Interviewer: We start from a nanobody against small, acid-soluble spore protein I from Domibacillus, a protein of bacterial spores. Residues are numbered sequentially along each chain.

Target sequence: MNLRNAIIQNLHGQNENQLSATIQDAVAQGEEKTLPGLGVMFELFWKNSQNDEKQVVLQKMASALQS

Starting nanobody: QVQLQESGGGLVQAGGSLRLSCAASERSGRILTMGWFRQGPGKEREFAAAIFWSPGSTYYADSVKGRFTISRDNDKNTVYLQMNSLKPDDTAVYYCAALVRLQDGLPSDEDYYDYWGQGTQVTVSS

Structure prediction before any mutation:
Amino acid sequence: MNLRNAIIQNLHGQNENQLSATIQDAVAQGEEKTLPGLGVMFELFWKNSQNDEKQVVLQKMASALQS
Amino acid sequence: QVQLQESGGGLVQAGGSLRLSCAASERSGRILTMGWFRQGPGKEREFAAAIFWSPGSTYYADSVKGRFTISRDNDKNTVYLQMNSLKPDDTAVYYCAALVRLQDGLPSDEDYYDYWGQGTQVTVSS
């Protein structure tokens, strides 16, 4: 078993409300150990999104990184 | 907060069986993973078994594969450890652990878990 698979196993079956709570908790904690979970969720978003959705996210991320 | 209460420990002869239970007494239903660890006399605490709650997938330490079975009851927020073909080396305090927040790591790592039970003693006589 690897880290990616363990994270996916724990995300299994979560609906949108549960995913929202998971993301909010990870962001609010700000701990390094929550970063791989956020990364896997971002990968899922990326693989399942259209280019316009990706572009909105990229613009926001780029803006945040220039501060 | 999550509280974990182990039960089912005791004295058993080698070759025998025991079933441990661990009940989570919290009102969330947000358990992601539950696991069992054990600490034998004079030894470091070590991983035994884990179950990913939603999919029911299981993971075992090599030393217990084929002899121990972890399972859960969703309705009772309870995890079980069926221990068969017990050996004197299985003598330990067995601890239940629970993950409720998504984080990195493997279920075999102690730092993976948010909450721990108090432990239940299992003694296997030769």
């Amino acid at each position: 078993m690897n880290l990616r698979n363990a994270i996916i196993q724990n995300l299994h079956g979560q609906n949108e409300n549960q995913l929202s709570a998971t993301i909010q908790d990870a962001v609010a904690q700000g701990e390094e150990k929550t970063l791989p979970g956020l990364g896997v969720m971002f990968e899922l978003f990326w693989k399942n999104s259209q280019n316009d959705e990706k572009q909105v996210v990229l613009q926001k991320m780029a803006s945040a990184l220039q501060s | 907060q999550v509280q974990l209460q182990e039960s089912g420990g005791g004295l058993v002869q080698a070759g025998g069986s025991l079933r441990l239970s661990c009940a989570a007494s919290e009102r969330s239903g947000r358990i992601l993973t539950m696991g069992w660890f054990r600490q034998g006399p004079g030894k470091e605490r070590e991983f035994a078994a884990a179950i990913f709650w939603s999919p029911g997938s299981t993971y075992y330490a090599d030393s217990v594969k084929g002899r121990f079975t972890i399972s859960r009851d969703n309705d009772k927020n309870t995890v079980y450890l069926q221990m068969n073909s017990l050996k004197p080396d299985d003598t330990a305090v067995y601890y239940c652990a629970a993950l409720v927040r998504l984080q990195d790591g493997l279920p075999s790592d102690e730092d993976y878990y948010d909450y721990w039970g108090q432990g239940t003693q299992v003694t296997v006589s030769s």

Interviewer: How does this starting design sit on the target?

Designer: All three of its loops touch a surface built from target helices and the short stretches between them. In CDR1, Leu32 rests on target Asn10 and Thr33 hydrogen-bonds to it. In CDR2, Phe52 covers target Met1, Ala6, Gln9 and Asn10, while Ser54 and Pro55 meet His12. In CDR3, Leu102 reaches Ile7, Asn10, Leu11 and Thr22, Asp104 pairs backbone to backbone with Lys33, and Leu106 and Pro107 lie against Met1. The structures and binding effects discussed here are all computed; no experiment stands behind any of them.

Interviewer: The first mutant changes Ser54 to Thr, in CDR2. What happens?

Designer: It comes out level with the parent in the prediction, so the parent stays. Ser54 hydrogen-bonds to target His12, including its backbone, and touches its side. Thr54 keeps the touch but loses the hydrogen bonds. Perhaps the extra methyl group offsets that loss.

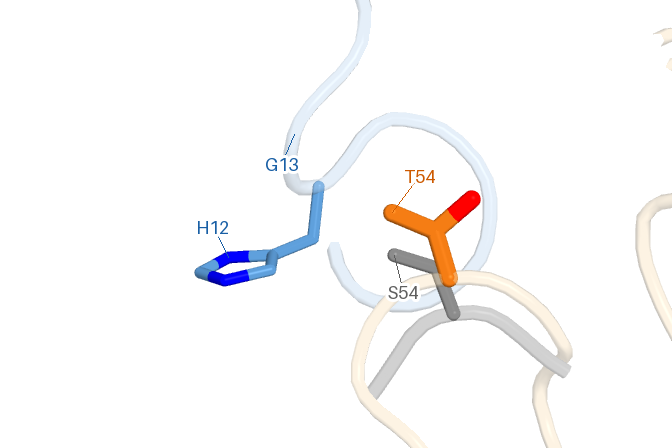
In this close-up of Ser54 to Thr, the old side chain is gray, the new one orange, and target residues His12 and Gly13 are blue. Each close-up shows one of several predicted models, with close polar atoms joined by dashes; the description keeps to bonds found in a majority of the models.

Interviewer: Next, Leu99 to Phe, in CDR3?

Designer: This mutation is computed to be unfavorable, and it is dropped. Leu99 only grazes target Asn10, and the phenylalanine's placement is uncertain. The contacts don't explain the loss.

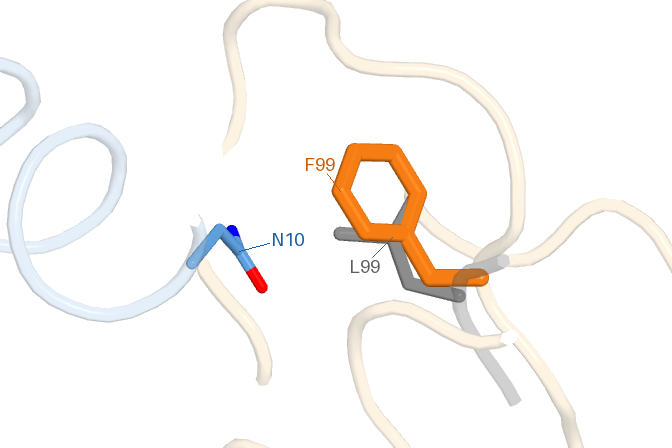
Close-up of Leu99 to Phe, with target residue Asn10.

Interviewer: And Tyr59 to Phe, at the edge of CDR2?

Designer: Predicted affinity is essentially unchanged, and the parent stays. Both rings lie against target Met1. The tyrosine's hydroxyl has no hydrogen bond to the target here, which may be why removing it matters little.

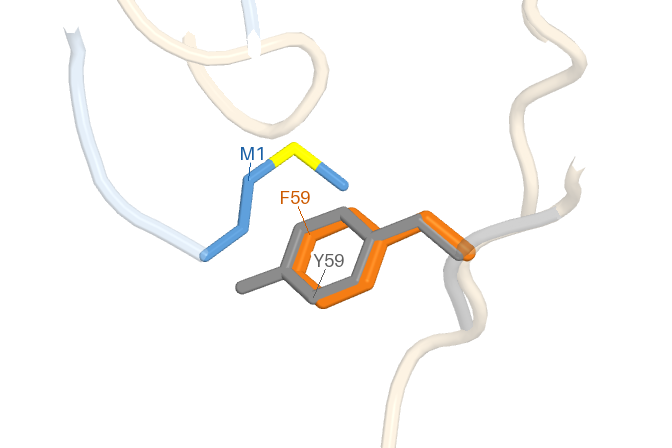
Close-up of Tyr59 to Phe, with target residue Met1.

Interviewer: What about Leu32 to Arg, in CDR1?

Designer: The mutant is inferior by the score, so the parent stands. Leu32 rests on target Asn10, whereas the arginine has no reliably predicted position. A likely reason is that a long, charged side chain replaces a compact, nonpolar one in a close-fitting spot.

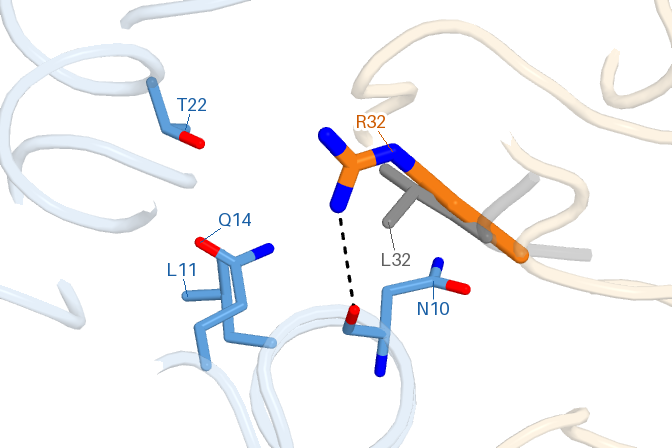
Close-up of Leu32 to Arg, with target residues Asn10, Leu11, Gln14 and Thr22.

Interviewer: Now Arg101 to His, in CDR3?

Designer: That is a predicted gain, and this mutant becomes the parent. Arg101 makes only slight contact with target Asp25 and Gln29. His101 hydrogen-bonds to Asp25 and lies against Gln29, which plausibly outweighs some contacts lost by Ser54 at His12 and by Leu102 at Ile7.

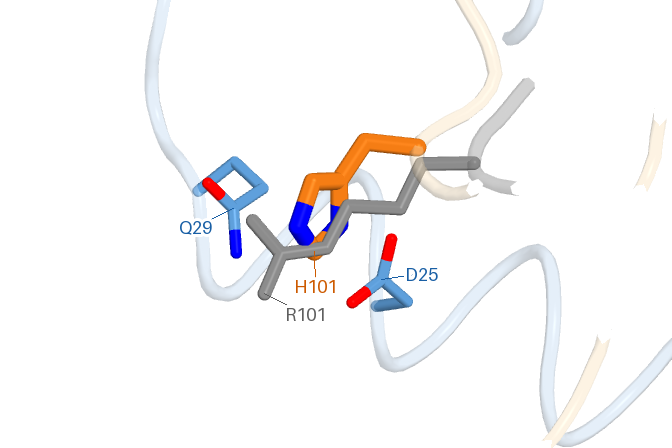
Close-up of Arg101 to His, with target residues Asp25 and Gln29.

Interviewer: On that new parent, two mutations come together: Arg30 to Leu in CDR1 and Pro55 to Ala in CDR2.

Designer: The pair comes out ahead in the prediction and is carried forward. Arg30 hardly engages the target, while Leu30 settles on Gln18 and Ala21. Pro55 touches Gln9 and His12; Ala55 gives up Gln9 but gains a backbone-to-backbone hydrogen bond with His12. Ser54 also picks up a hydrogen bond to the backbone of Asn10. Nothing here separates the two mutations, so neither earns the credit alone.

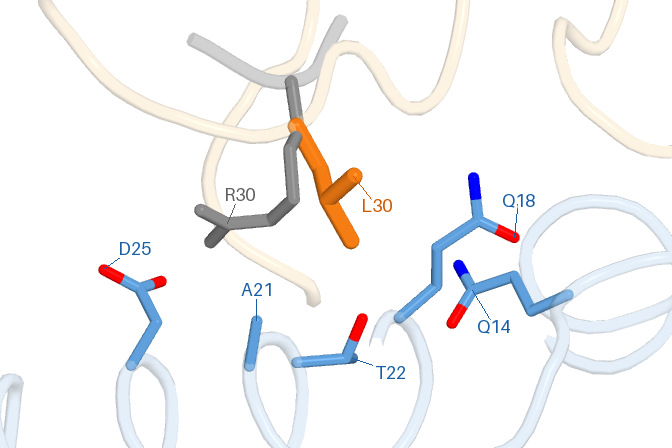
Close-up of Arg30 to Leu, with target residues Gln14, Gln18, Ala21, Thr22 and Asp25.

Interviewer: Pro107 to Ala, in CDR3?

Designer: Predicted affinity is much lower, and the mutant is set aside. Pro107 lies against target Met1; Ala107 has no lasting contact. Phe52 and Tyr59 also let go of Met1, though Tyr59 gains a hydrogen bond to Gln9. The smaller side chain probably leaves Met1 poorly covered.

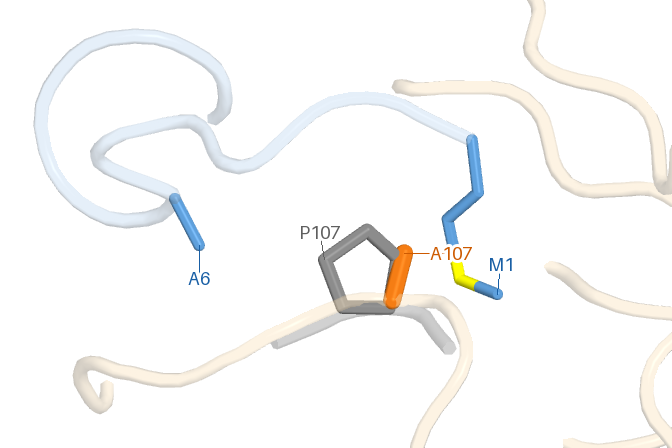
Close-up of Pro107 to Ala, with target residues Met1 and Ala6.

Interviewer: Another pair: Ala55 back to Pro, with Asp104 to Tyr in CDR3.

Designer: Together they are computed to be unfavorable, so the parent keeps Ala55 and Asp104. Pro55 regains Gln9 but loses the backbone hydrogen bond with His12. Tyr104 keeps its backbone pairing with Lys33 and adds contact with Leu3 and the side of Lys33. The new contacts at 104 look helpful, so the return to proline is a suspect, but the pair can't settle it.

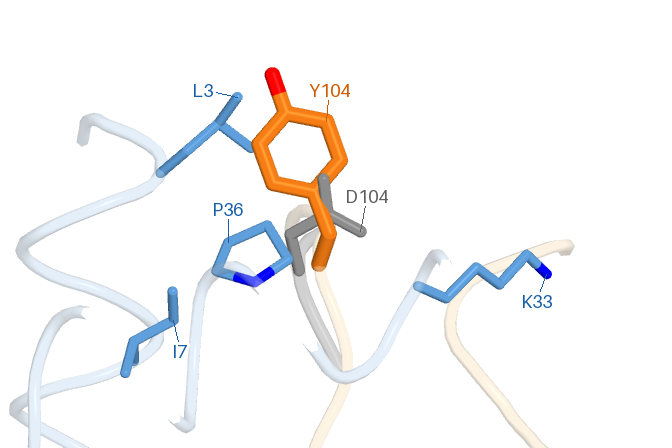
Close-up of Asp104 to Tyr, with target residues Leu3, Ile7, Lys33 and Pro36.

Interviewer: Leu102 to Val, in CDR3?

Designer: A large predicted loss, and the parent stays. In the parent, Leu102 reaches target Leu11, Thr22 and Gly37; Val102 holds on to Thr22 only. Valine is shorter, so it likely fills this nonpolar spot less well.

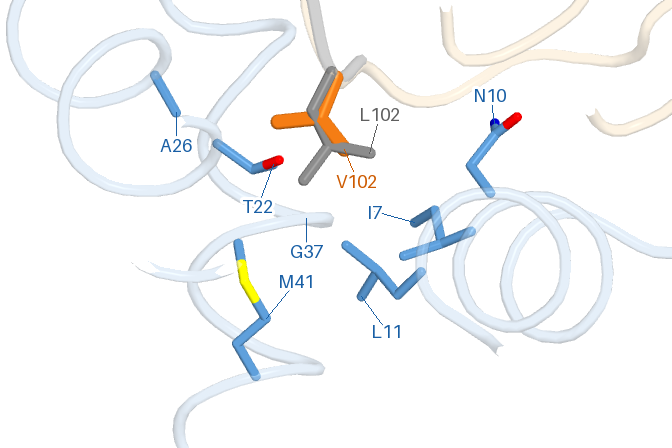
Close-up of Leu102 to Val, with target residues Ile7, Asn10, Leu11, Thr22, Ala26, Gly37 and Met41.

Interviewer: Ser57 to Ile in CDR2, together with Tyr112 to Ser in CDR3?

Designer: The double mutant falls behind the parent in the prediction and is not kept. Ser57 loses its hydrogen bond to target Gln9, since isoleucine's side chain cannot form one, and Tyr112 loses its hydrogen bond to Asn10. A new salt bridge from the binder's Asp114 to Lys33 evidently doesn't make up for this. How the blame divides is unknown.

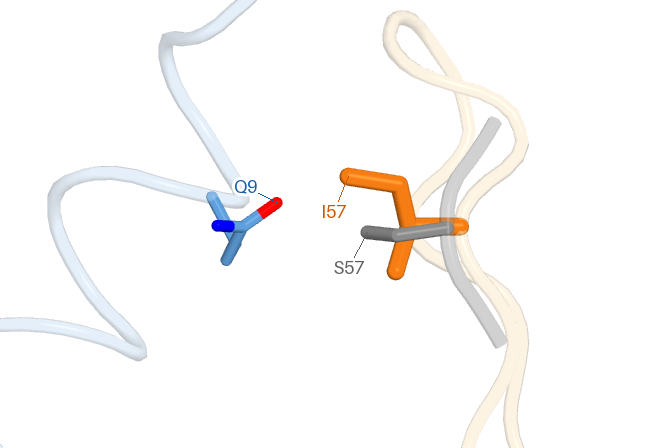
Close-up of Ser57 to Ile, with target residue Gln9.

Interviewer: Pro107 to Ile, with Tyr112 to Gly?

Designer: This pair is far inferior by the score, and the parent holds. Neither new residue has a dependable position, so the proline's contact with Met1 and the tyrosine's hydrogen bond to Asn10 both go. Glycine has no side chain to replace that bond, but the two effects can't be separated.

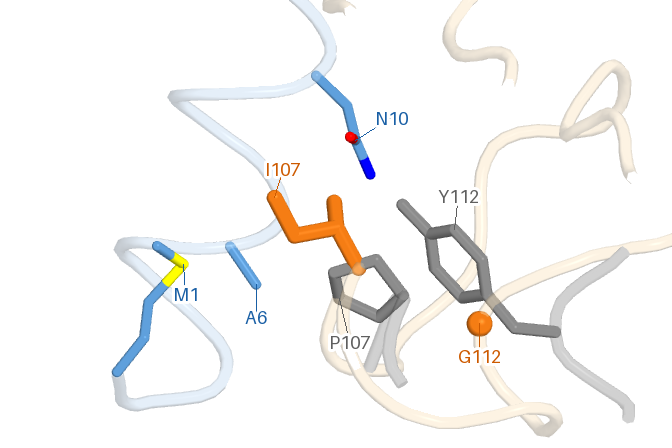
Close-up of Pro107 to Ile and Tyr112 to Gly, with target residues Met1, Ala6 and Asn10.

Interviewer: Ser57 to His, with Pro107 to Val?

Designer: Predicted affinity drops sharply, and neither mutation is kept. His57 preserves the hydrogen bond to Gln9, while Val107 has no lasting contact and Phe52 comes off Met1. That points toward position 107, where alanine alone also does badly, without proving it.

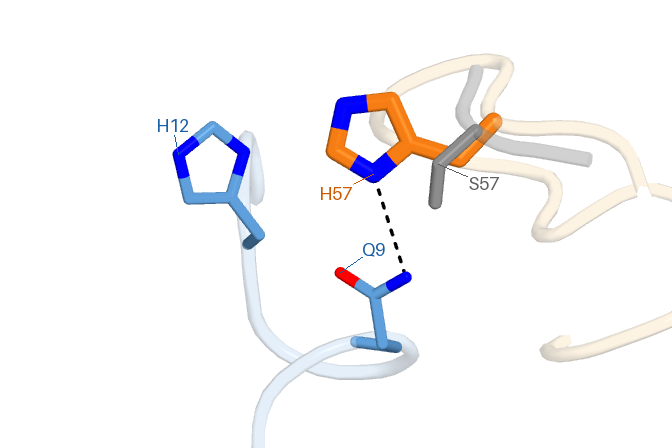
Close-up of Ser57 to His, with target residues Gln9 and His12.

Interviewer: Ser54 to Gln, alongside Pro107 to Leu?

Designer: Far behind the parent, by the prediction, so the parent stays. Ser54 hydrogen-bonds to the backbone of Asn10 and His12; Gln54 makes only glancing contacts. Leu107 fails to hold Met1, and Leu106 slips off Met1 and Asn2. Leucine is as nonpolar as one could ask, so greasiness alone seems not to be what position 107 needs.

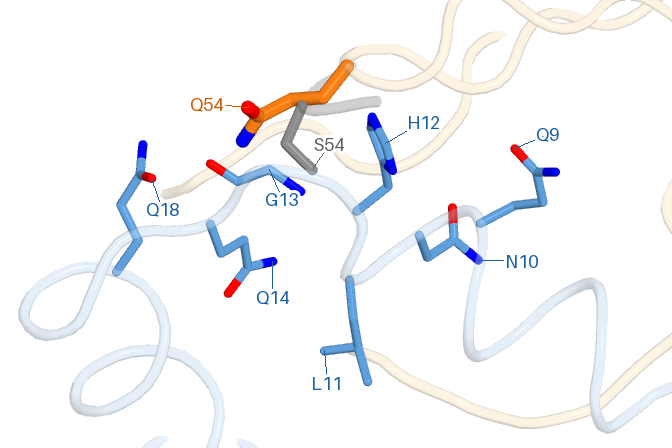
Close-up of Ser54 to Gln, with target residues Gln9, Asn10, Leu11, His12, Gly13, Gln14 and Gln18.

Interviewer: Gln103 to Arg, in CDR3?

Designer: No real change is predicted, and the parent remains. Gln103 hydrogen-bonds to target Lys33 and lies along it. Arg103 still lies along it, but brings a second positive charge close by. Continued contact may balance that repulsion.

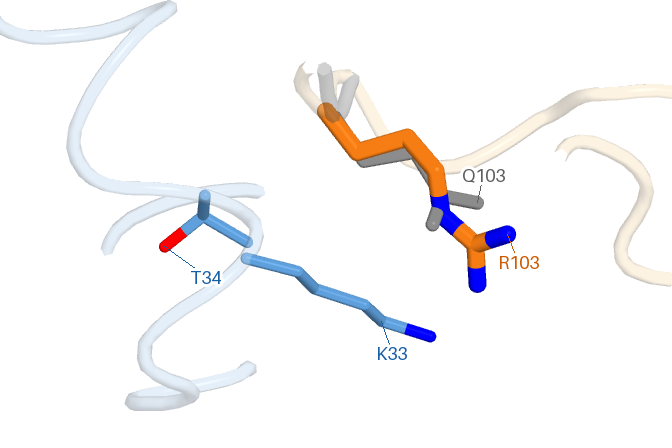
Close-up of Gln103 to Arg, with target residues Lys33 and Thr34.

Interviewer: Tyr59 to Phe again, now with Pro107 to Phe?

Designer: The pair brings a heavy predicted loss and is rejected. Neither phenylalanine is placed with confidence, and both original residues touch Met1. Tyr59 to Phe alone is neutral on an earlier parent, so suspicion falls on position 107, perhaps because the ring is too bulky there.

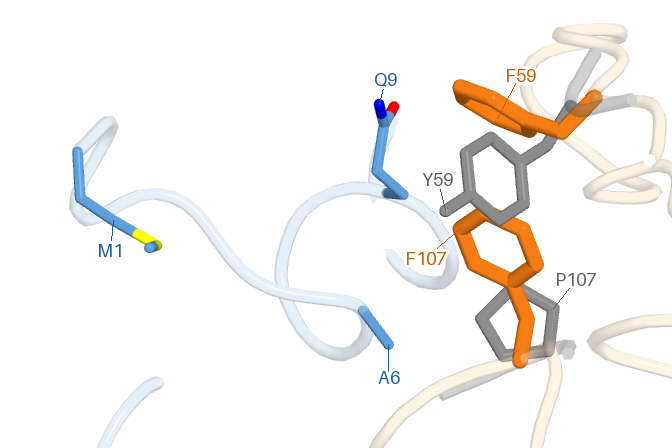
Close-up of Pro107 to Phe and Tyr59 to Phe, with target residues Met1, Ala6 and Gln9.

Interviewer: Asp104 to Trp, on its own?

Designer: This mutant is superior by the score and becomes the parent. Asp104 touches Pro36 and pairs with Lys33 through its backbone. Trp104 keeps both and spreads over Leu3, Arg4 and Ile7. Its large aromatic surface probably suits this mostly nonpolar patch better than a small, charged side chain.

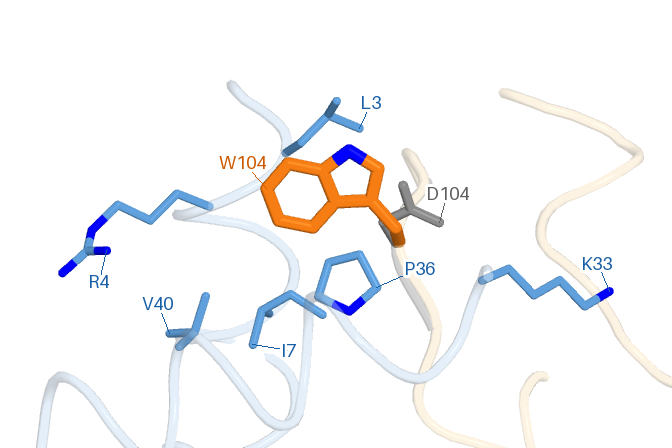
Close-up of Asp104 to Trp, with target residues Leu3, Arg4, Ile7, Lys33, Pro36 and Val40.

Interviewer: From there, Ser54 to Ile plus Gln103 to Ile?

Designer: Together they are computed to be favorable, and both are carried forward. Ile54 trades hydrogen bonds to the backbone of Asn10 and His12 for contact with Gly13 and Gln14. Ile103 loses a hydrogen bond to Lys33 but still lies against it. Nonpolar contact may repay the lost polar ones, though the share of each mutation is unknown.

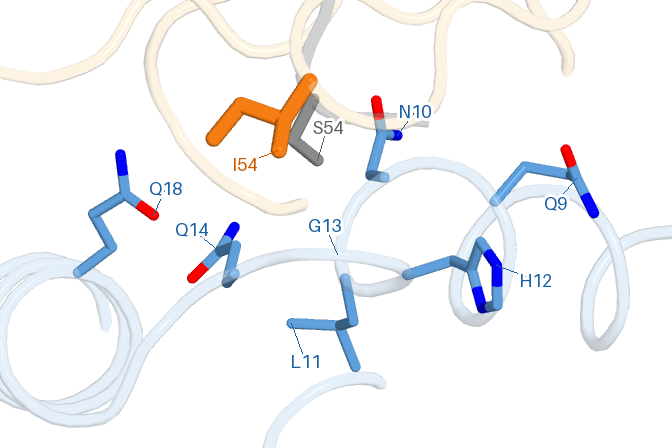
Close-up of Ser54 to Ile, with target residues Gln9, Asn10, Leu11, His12, Gly13, Gln14 and Gln18.

Interviewer: And Leu32 to Phe, with Ile54 to Pro?

Designer: The double mutant lands far below the parent in predicted affinity, so Leu32 and Ile54 stay. Phe32 actually adds Thr22 to its Asn10 contact, while Pro54 swaps Gly13 and Gln14 for Asn10. Those contacts don't account for so large a drop.

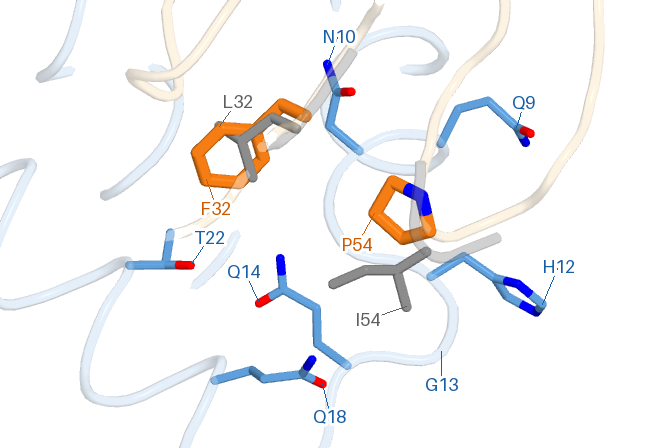
Close-up of Ile54 to Pro and Leu32 to Phe, with target residues Gln9, Asn10, His12, Gly13, Gln14, Gln18 and Thr22.

Interviewer: So which design stands at the end?

Designer: The parent carrying Leu30, Ile54, Ala55, His101, Ile103 and Trp104. It is predicted to bind far better than the starting design, with a confidently modelled interface.

Final nanobody: QVQLQESGGGLVQAGGSLRLSCAASERSGLILTMGWFRQGPGKEREFAAAIFWIAGSTYYADSVKGRFTISRDNDKNTVYLQMNSLKPDDTAVYYCAALVHLIWGLPSDEDYYDYWGQGTQVTVSS

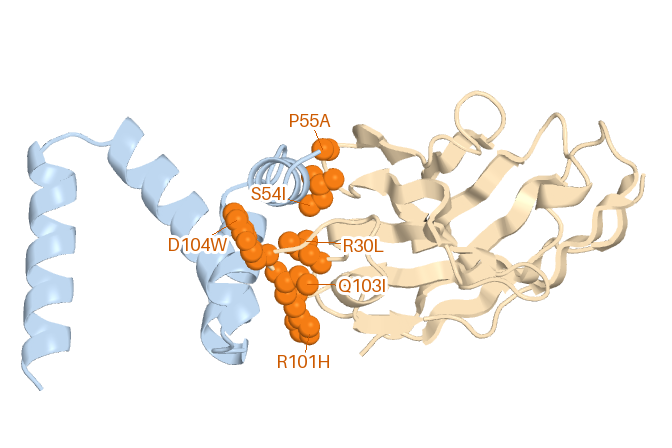
The whole final complex, with the target in pale blue, the binder in pale orange, and the side chains that differ from the start as orange spheres.

Interviewer: What does this target want from a binder?

Designer: The predictions favor a mostly nonpolar CDR3 with a few well-placed polar contacts. Leu102 should stay: it reaches Ile7, Asn10, Leu11, Thr22 and Gly37, and shortening it to valine alone costs a lot. Position 104 favors a broad aromatic, with tryptophan reaching Leu3, Arg4, Ile7 and Pro36; tyrosine is tested only within a losing pair. At 101, histidine beats arginine beside Asp25 and Gln29.

Pro107 is best left alone against Met1. Alanine fails there by itself, and isoleucine, valine, leucine and phenylalanine all sit in losing pairs. Position 32 favors leucine over arginine, with phenylalanine unresolved, and phenylalanine at 99 is disfavored.

Interviewer: And where is the evidence softer?

Designer: Leu30 with Ala55, and Ile54 with Ile103, win only as pairs. Threonine at 54 and arginine at 103 are neutral on earlier parents, so those two spots tolerate some variety, though glutamine and proline at 54 appear only in losing pairs. Keeping Ser57 near Gln9 and Tyr112 near Asn10 is prudent, since every mutant that changes either one loses, but always with a second mutation. The broad advice is to cover the nonpolar surface closely, keep the polar contacts at Asn10, Gln9 and Asp25, and avoid disturbing the grip on Met1.